Client: Which surface of the target does the binder cover?

Consultant: The target is a bacterial barstar (barnase inhibitor) domain-containing protein. The site spans an acidic helix, the loop leading into it, and a neighbouring helix-loop-helix stretch bearing hydrophobic and charged side chains. Nothing here is assayed; structures and binding effects alike are model predictions.

Client: The target sequence is: MTYARAVVESARFELDGRRVTGIASFYDELNRALMPNEEWTLGASLDALDDLLYGGIGELAEVTSPIIVMRHHERVREALGVAATRAYYLQKLSHPEVFHVERFRRQLAELDAGRGPTYFDTVCEVFAGHPNVRLVLD

The starting minibinder, 66 residues long, is: MEKKERRELIRKIRKLLRTMKFTEEDNKALEELMGMEFIPGDLDVSDKSDEMLVKLYDKLEEIKKR

Co-folded model of the target and the binder:
Amino acid sequence: MTYARAVVESARFELDGRRVTGIASFYDELNRALMPNEEWTLGASLDALDDLLYGGIGELAEVTSPIIVMRHHERVREALGVAATRAYYLQKLSHPEVFHVERFRRQLAELDAGRGPTYFDTVCEVFAGHPNVRLVLD
Amino acid sequence: MEKKERRELIRKIRKLLRTMKFTEEDNKALEELMGMEFIPGDLDVSDKSDEMLVKLYDKLEEIKKR
């Protein structure tokens, strides 16, 4: 018996913030929830997140207007907070021949001034760039 | 490089990375180019310098043509 592929208008997917302790584990949780039936895994990068949310990949491939619920979102906010973000920017800034340092210098200065963005804020901005995807912070 | 041009180059690189297959030798060459470990599914493109984007694009096109 061949399973027919169904395209649905909306579906709800949950990310468990209790599993998120840093940037790497955030992407582990994305893979668990949104890539469970794929033979490959989504990379741990903002570009990979952007590609996932664009559609056609994993569980989102069959959903027109997905709702992604970030359960225990304060855990995620803390895990992707100032400390994790600062380390992320400093790593990029240590290799100016490889990375686009002008943006990271500005972002680091804003972070140190207490104005963000944190990695969490940046993740939320990536979600906001995909209006058919609804991010719910629960 | 102009902001519009940079964005278009990033789009091209992302498409190539998504659609190409890489040998072990390809991975090694890309690691040498970038000075960092290359894992095909784990590469952030938008955080690269203009110079690195051009080098990466040229290398990917070279690999594609073989």
């Amino acid at each position: 018996m061949t399973y027919a592929r169904a395209v649905v208008e909306s579906a709800r997917f949950e990310l468990d913030g209790r599993r998120v302790t840093g940037i790497a584990s955030f992407y582990d949780e994305l893979n668990r929830a949104l890539m469970p039936n794929e033979e490959w895994t989504l990379g741990a990068s903002l570009d990979a997140l952007d590609d996932l949310l664009y559609g056609g990949i994993g569980e989102l491939a069959e959903v027109t207007s997905p709702i992604i619920v970030m359960r225990h979102h304060e855990r995620v906010r803390e895990a992707l907070g100032v400390a994790a973000t600062r380390a992320y920017y400093l790593q990029k800034l240590s290799h100016p021949e490889v990375f686009h340092v002008e943006r990271f210098r500005r972002q680091l200065a804003e972070l140190d001034a207490g104005r963000g963005p944190t990695y969490f804020d940046t993740v939320c901005e990536v979600f906001a760039g995909h209006p058919n995807v609804r991010l719910v912070l629960d | 490089m102009e902001k519009k041009e940079r964005r278009e180059l990033i789009r091209k690189i992302r498409k190539l990375l998504r659609t190409m297959k890489f040998t072990e030798e390809d991975n090694k060459a890309l690691e040498e180019l970038m000075g960092m470990e290359f894992i095909p599914g784990d590469l952030d493109v938008s955080d690269k310098s203009d110079e690195m984007l051009v080098k990466l694009y040229d290398k990917l096109e070279e690999i594609k043509k073989r």

Would you keep or drop D47I/S49Y, in a binder loop?

Consultant: The start has no reliable pose, so the old contacts are unknown. Drop it; predicted binding suffers. The variant has no reliable pose either, leaving the cause unclear.

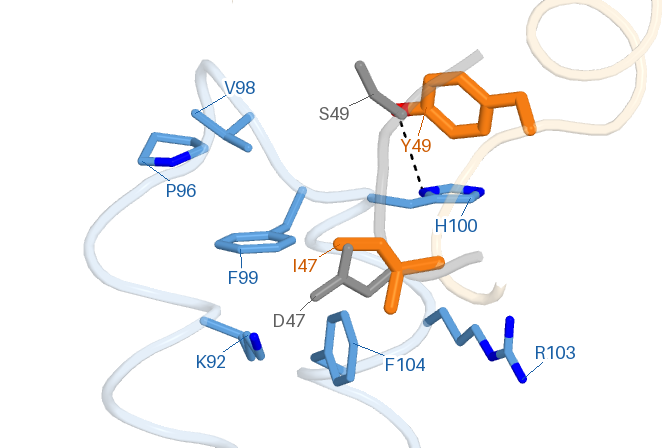
Binder D47I/S49Y is shown with target V98, F99 and R103, with old side chains gray, new ones orange and target residues blue. Only one of the repeated predictions is pictured each time, with dashes for its possible hydrogen bonds; the description keeps to bonds found in a majority of the models.

Client: What happens to binding with V45T, in the same loop?

Consultant: It is predicted to stay put, so the start remains the current lead. Threonine adds a hydroxyl, but no dependable pose emerges.

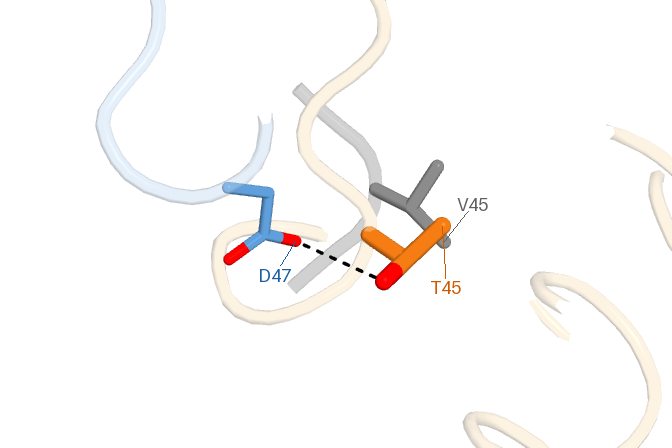
Binder V45T is shown with target D47.

Client: Does the loop change D42M leave binding intact?

Consultant: Yes, predicted binding is essentially untouched. The binder's placement is still uncertain, and the change is set aside.

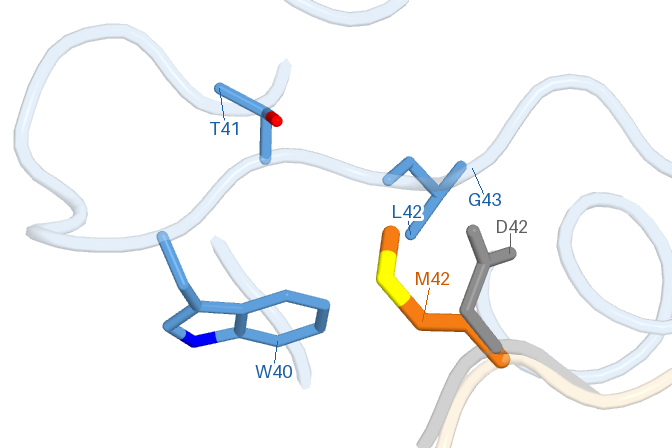
Binder D42M is shown with target W40 through G43, the old binder overlaid on the new pose.

Client: Is V45T/S49N bad news for binding?

Consultant: No, it's predicted good news, and this becomes the current lead. Binder T45 hydrogen-bonds to target D47. Binder N49 hydrogen-bonds to the backbone of target P96 and E97, while its own backbone pairs with target V98. Since V45T alone makes little difference, the asparagine probably anchors the loop, perhaps with help from T45.

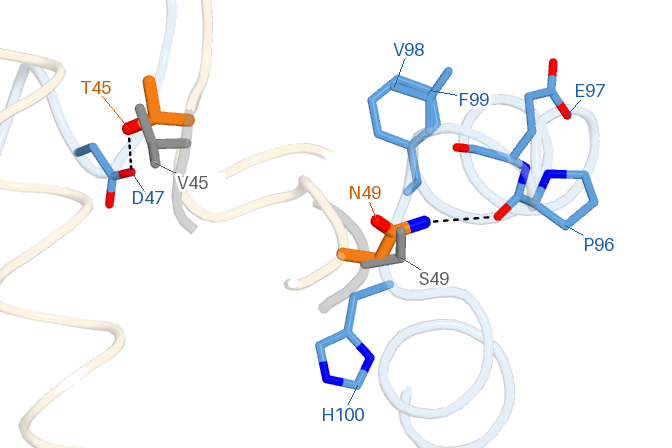
Binder V45T/S49N is shown with target D47 and P96 through H100.

Client: Is D44E/N49S predicted to bring stronger binding than the current lead?

Consultant: Binder D44 rests against target S45, near the like charge of target D47, and binder N49 holds the target backbone. No, predicted binding weakens. The pose becomes uncertain, plausibly through losing the asparagine, though this step cannot separate the changes.

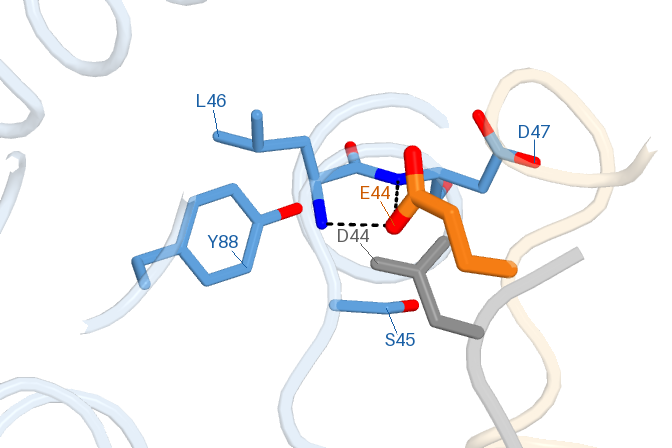
Binder D44E is shown with target S45, D47 and Y88.

Client: Would you keep or drop R14L/D44V?

Consultant: R14, in the binder's first helix, lies against target D47 and forms a salt bridge with target D51; binder D44 touches target S45. Drop it; modelled binding suffers. No clear pose remains. Removing a positive charge beside an acidic helix may hurt, but either change could be responsible.

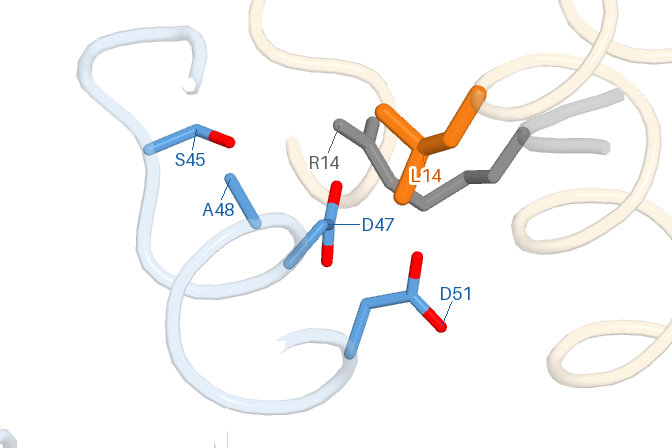
Binder R14L is shown with target D47 and D51.

Client: What happens to binding with M34E?

Consultant: M34, in the binder's second helix, grazes target V98. Binding is predicted to go down. The pose is unresolved; perhaps a carboxylate is unwelcome beside that hydrophobic valine.

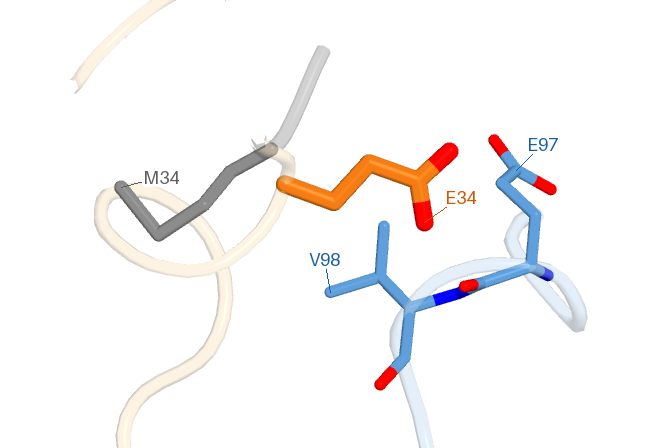
Binder M34E is overlaid on the earlier pose, with target E97 and V98.

Client: Does R6Y/N49I leave binding intact?

Consultant: R6, in the binder's first helix, sits near the similarly positive target R103, while binder N49 bonds to the target loop. No, the pair impairs predicted binding, leaving no trustworthy pose. Isoleucine's side chain cannot hydrogen-bond, which may outweigh any relief of repulsion, but neither change is isolated.

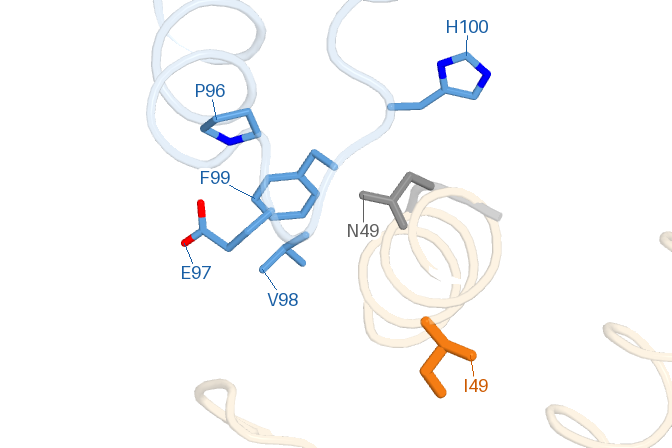
Binder N49I is overlaid on the earlier pose, with target P96 through H100.

Client: Is N49Y alone bad news?

Consultant: It replaces the amide that bonds to target P96 and E97. Yes, it's very bad news in the prediction. The binder loses its defined placement, probably because a bulky ring cannot reproduce those close backbone bonds.

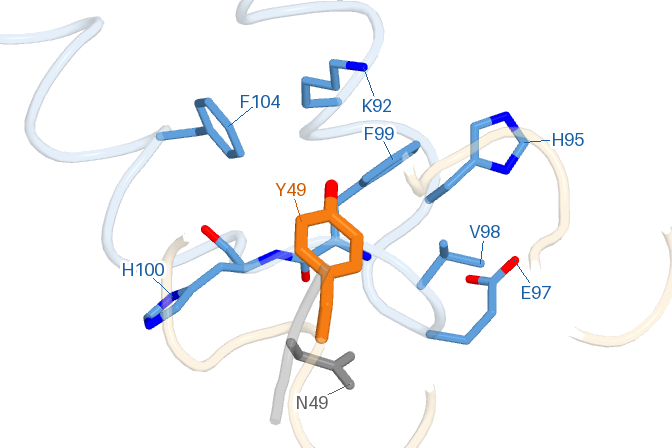
Binder N49Y is overlaid on the earlier pose, with target E97, V98 and F99.

Client: Is G41F expected to bring stronger binding than the current lead?

Consultant: G41, in the binder loop, just brushes target G43. No, computed binding weakens, and the pose is uncertain. The loop may need glycine's small size or its backbone freedom.

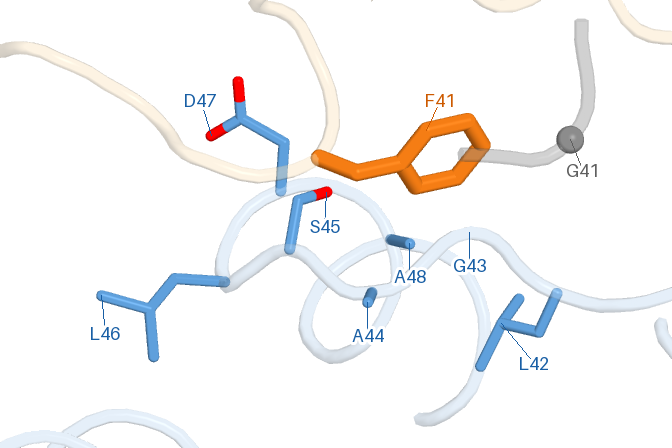
Binder G41F is overlaid on the earlier pose, with target L42 through A48.

Client: Would you keep or drop I10Y?

Consultant: I10, in the binder's first helix, has only glancing contact with target D47. Either way; predicted binding doesn't shift. Tyrosine lies more fully against that aspartate without evident benefit, so the current lead retains isoleucine.

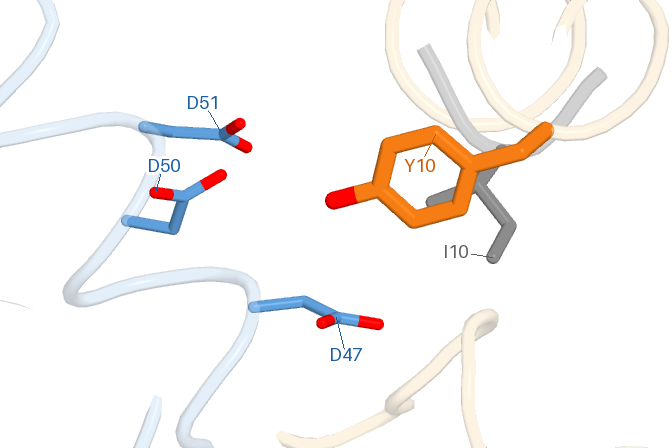
Binder I10Y is shown with target D47, D50 and D51.

Client: What happens to binding with D44N?

Consultant: Binder D44 sits against target S45, with its negative charge near target D47. Binding is predicted to go up, making this the current lead. Asparagine keeps the S45 contact and presumably relieves repulsion while preserving shape. Binder R14 and R18 also gain salt bridges with target D50 and D51, respectively, and binder L43 settles against D51.

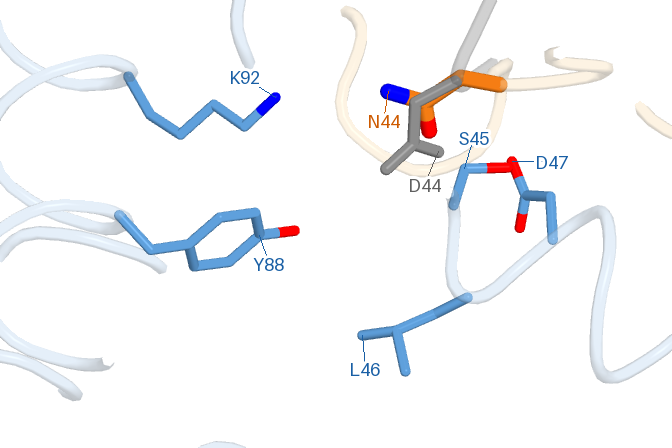
Binder D44N is shown with target S45, L46 and D47.

Client: On this background, does N49Y leave binding intact?

Consultant: Binder N49 still bonds to the backbone of target P96, E97 and V98. No, the change severely impairs predicted binding. Again no dependable pose remains, suggesting that D44N cannot compensate for losing this anchor.

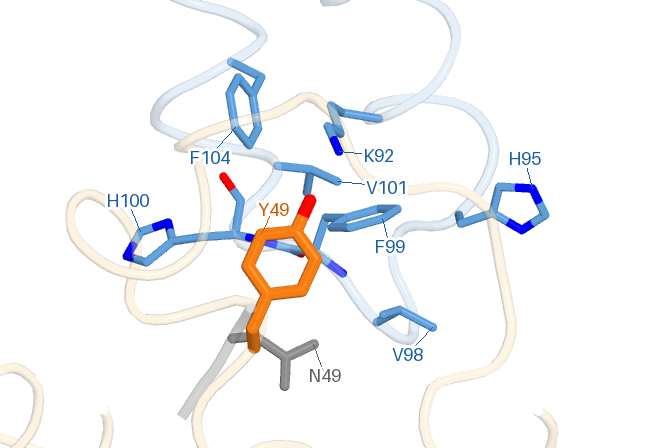
Binder N49Y is overlaid on the earlier pose, with target H95, V98 and F99.

Client: Is K48L bad news for binding?

Consultant: K48, in the binder loop, lies across target V98 and F99. No, it's very good news: predicted binding improves greatly, and this becomes the current lead. Leucine rests against F99, and that aromatic surface probably prefers a hydrophobic neighbour to a charged one.

Contacts shift elsewhere too. Binder M36 meets target V98, and binder R18 packs against target D51 as binder L43 leaves it. The backbone of binder G41 switches its hydrogen bond from target G43 to S45, while binder D42 loses its backbone bond to that serine.

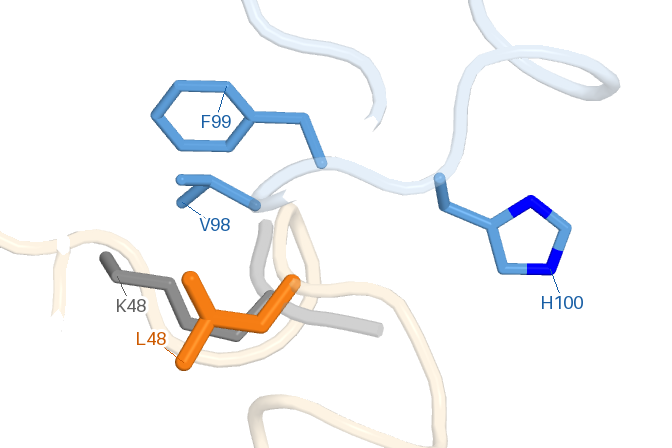
Binder K48L is shown with target V98, F99 and H100.

Client: Is T23S predicted to bring stronger binding than the current lead?

Consultant: T23, in the loop after the binder's first helix, has no lasting target contact. No; predicted binding about matches the current lead. Serine makes no steady contact either and is not carried forward.

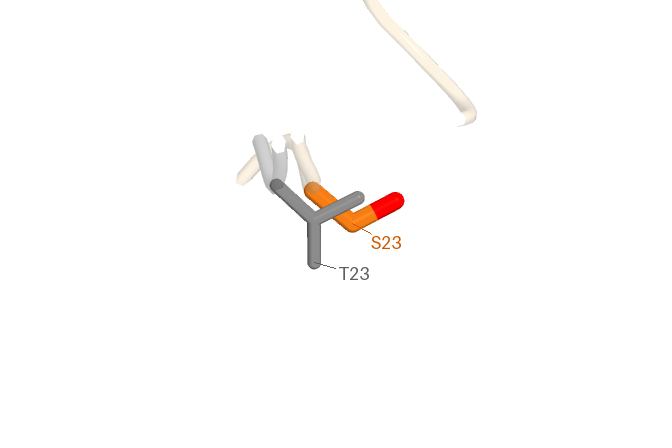
Binder T23S is shown with no target residue close enough to draw.

Client: Would you keep or drop E24P/Y57H?

Consultant: These positions, in the binder's second and third helices, have no consistent target partners. Either way; modelled binding doesn't shift. The replacements also stay off the interface, which probably explains it, and the current lead stands.

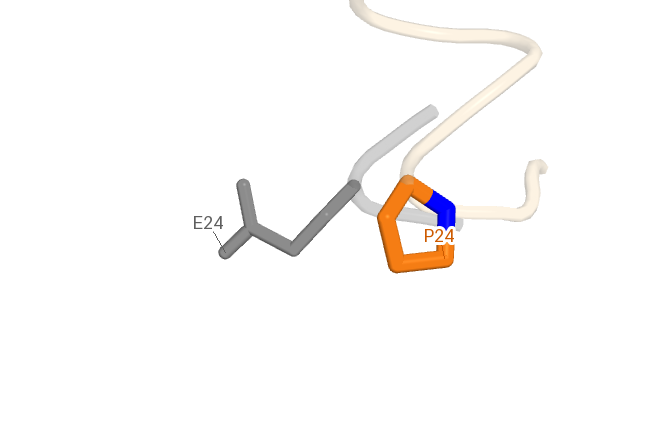
Binder E24P is shown with no target residue in drawing range.

Client: What happens to binding with N49M?

Consultant: Binder N49 now hydrogen-bonds to the backbone of target P96, E97 and V98, and nestles against V98 and F99. Binding is predicted to go down sharply. Methionine keeps the backbone pairing with V98 and touches E97 and V98, but the side-chain hydrogen bonds vanish. Binder R18 shifts its packing from target D51 to W40, and binder L48 picks up target V98. Packing apparently cannot replace the amide's bonds.

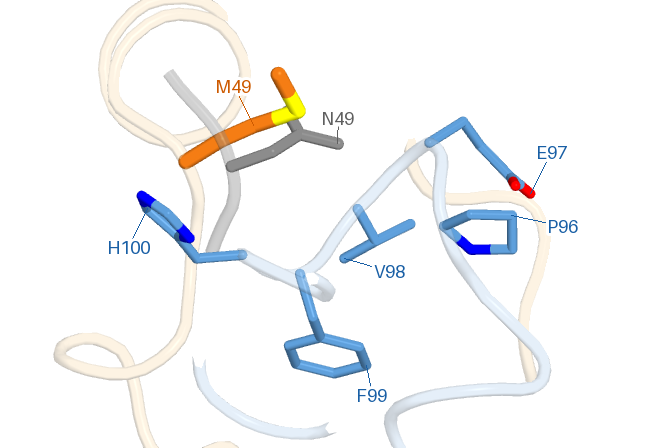
Binder N49M is shown with target P96 through H100.

Client: Does N44Q leave binding intact?

Consultant: In the current lead, binder N44 hydrogen-bonds to the backbone of target D47. Yes, predicted binding is essentially untouched. Glutamine preserves that bond, adds bonds to the target's L46 backbone and D47 side chain, and packs against both residues. The shared amide seems to be what counts, and N44 stays.

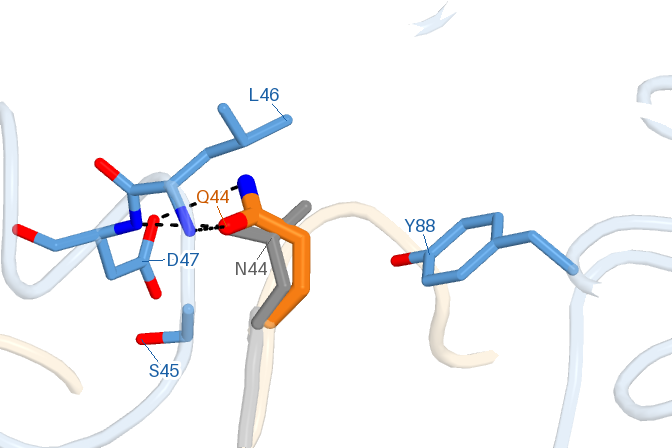
Binder N44Q is shown with target L46, D47 and Y88.

Client: Is N44S bad news for binding?

Consultant: It replaces that same amide, bonded to the backbone of target D47. Yes, it's very bad news for predicted binding. Serine bonds to the aspartate's side chain instead, and may be too short to reach the backbone as asparagine and glutamine do.

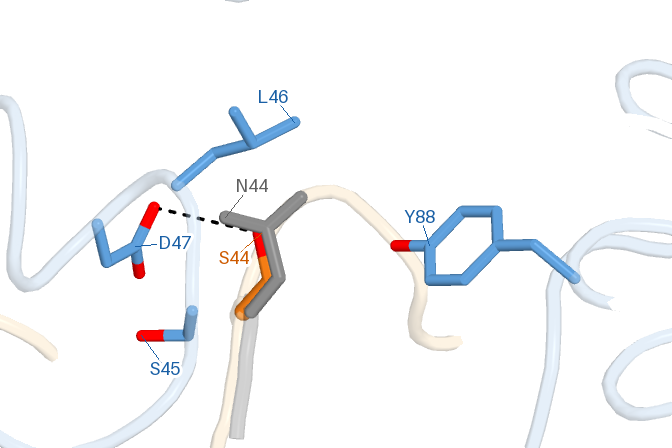
Binder N44S is shown with target S45, L46 and D47.

Client: Which design is best overall?

Consultant: The one carrying D44N/V45T/K48L/S49N. It has a confidently modelled interface and is predicted to bind far better than the start.

Its sequence is: MEKKERRELIRKIRKLLRTMKFTEEDNKALEELMGMEFIPGDLNTSDLNDEMLVKLYDKLEEIKKR

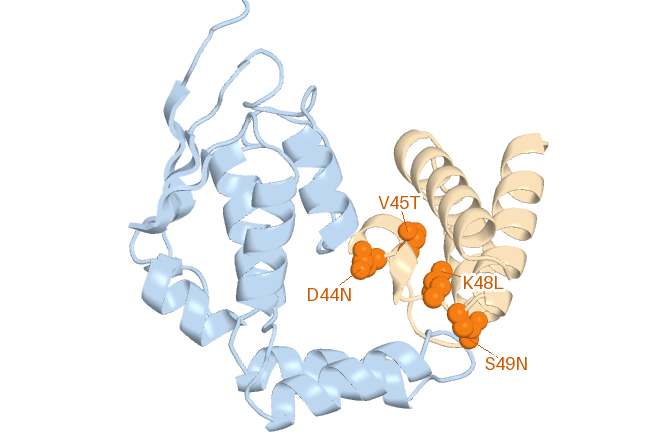
The whole final complex is shown with the target pale blue, the binder pale orange and side chains that differ from the start as orange spheres.

Client: What does this target want from a binder?

Consultant: The predictions favor a binder loop, positions 41 to 49, that hydrogen-bonds to the target's backbone on both sides of the site. They favor asparagine at 49 for the target's P96 to V98 stretch, hydrophobic leucine at 48 against target F99, and a neutral amide, asparagine or glutamine, at 44 beside target D47. Binder T45 also bonds to that aspartate, though it shows no benefit alone.

Binder R14 and R18 supply positive charge to the target's acidic helix, and binder M36 and M52 cover target V98. The binder's own D47 bonds to target Y88 and H100 and forms a salt bridge with target R103. These roles rest on modelled contacts, since no step changes any of them alone.

The predictions argue against an acid or a short serine at binder position 44, a charged lysine at 48, bulky or hydrophobic replacements at 49, phenylalanine for the glycine at 41, and glutamate at 34.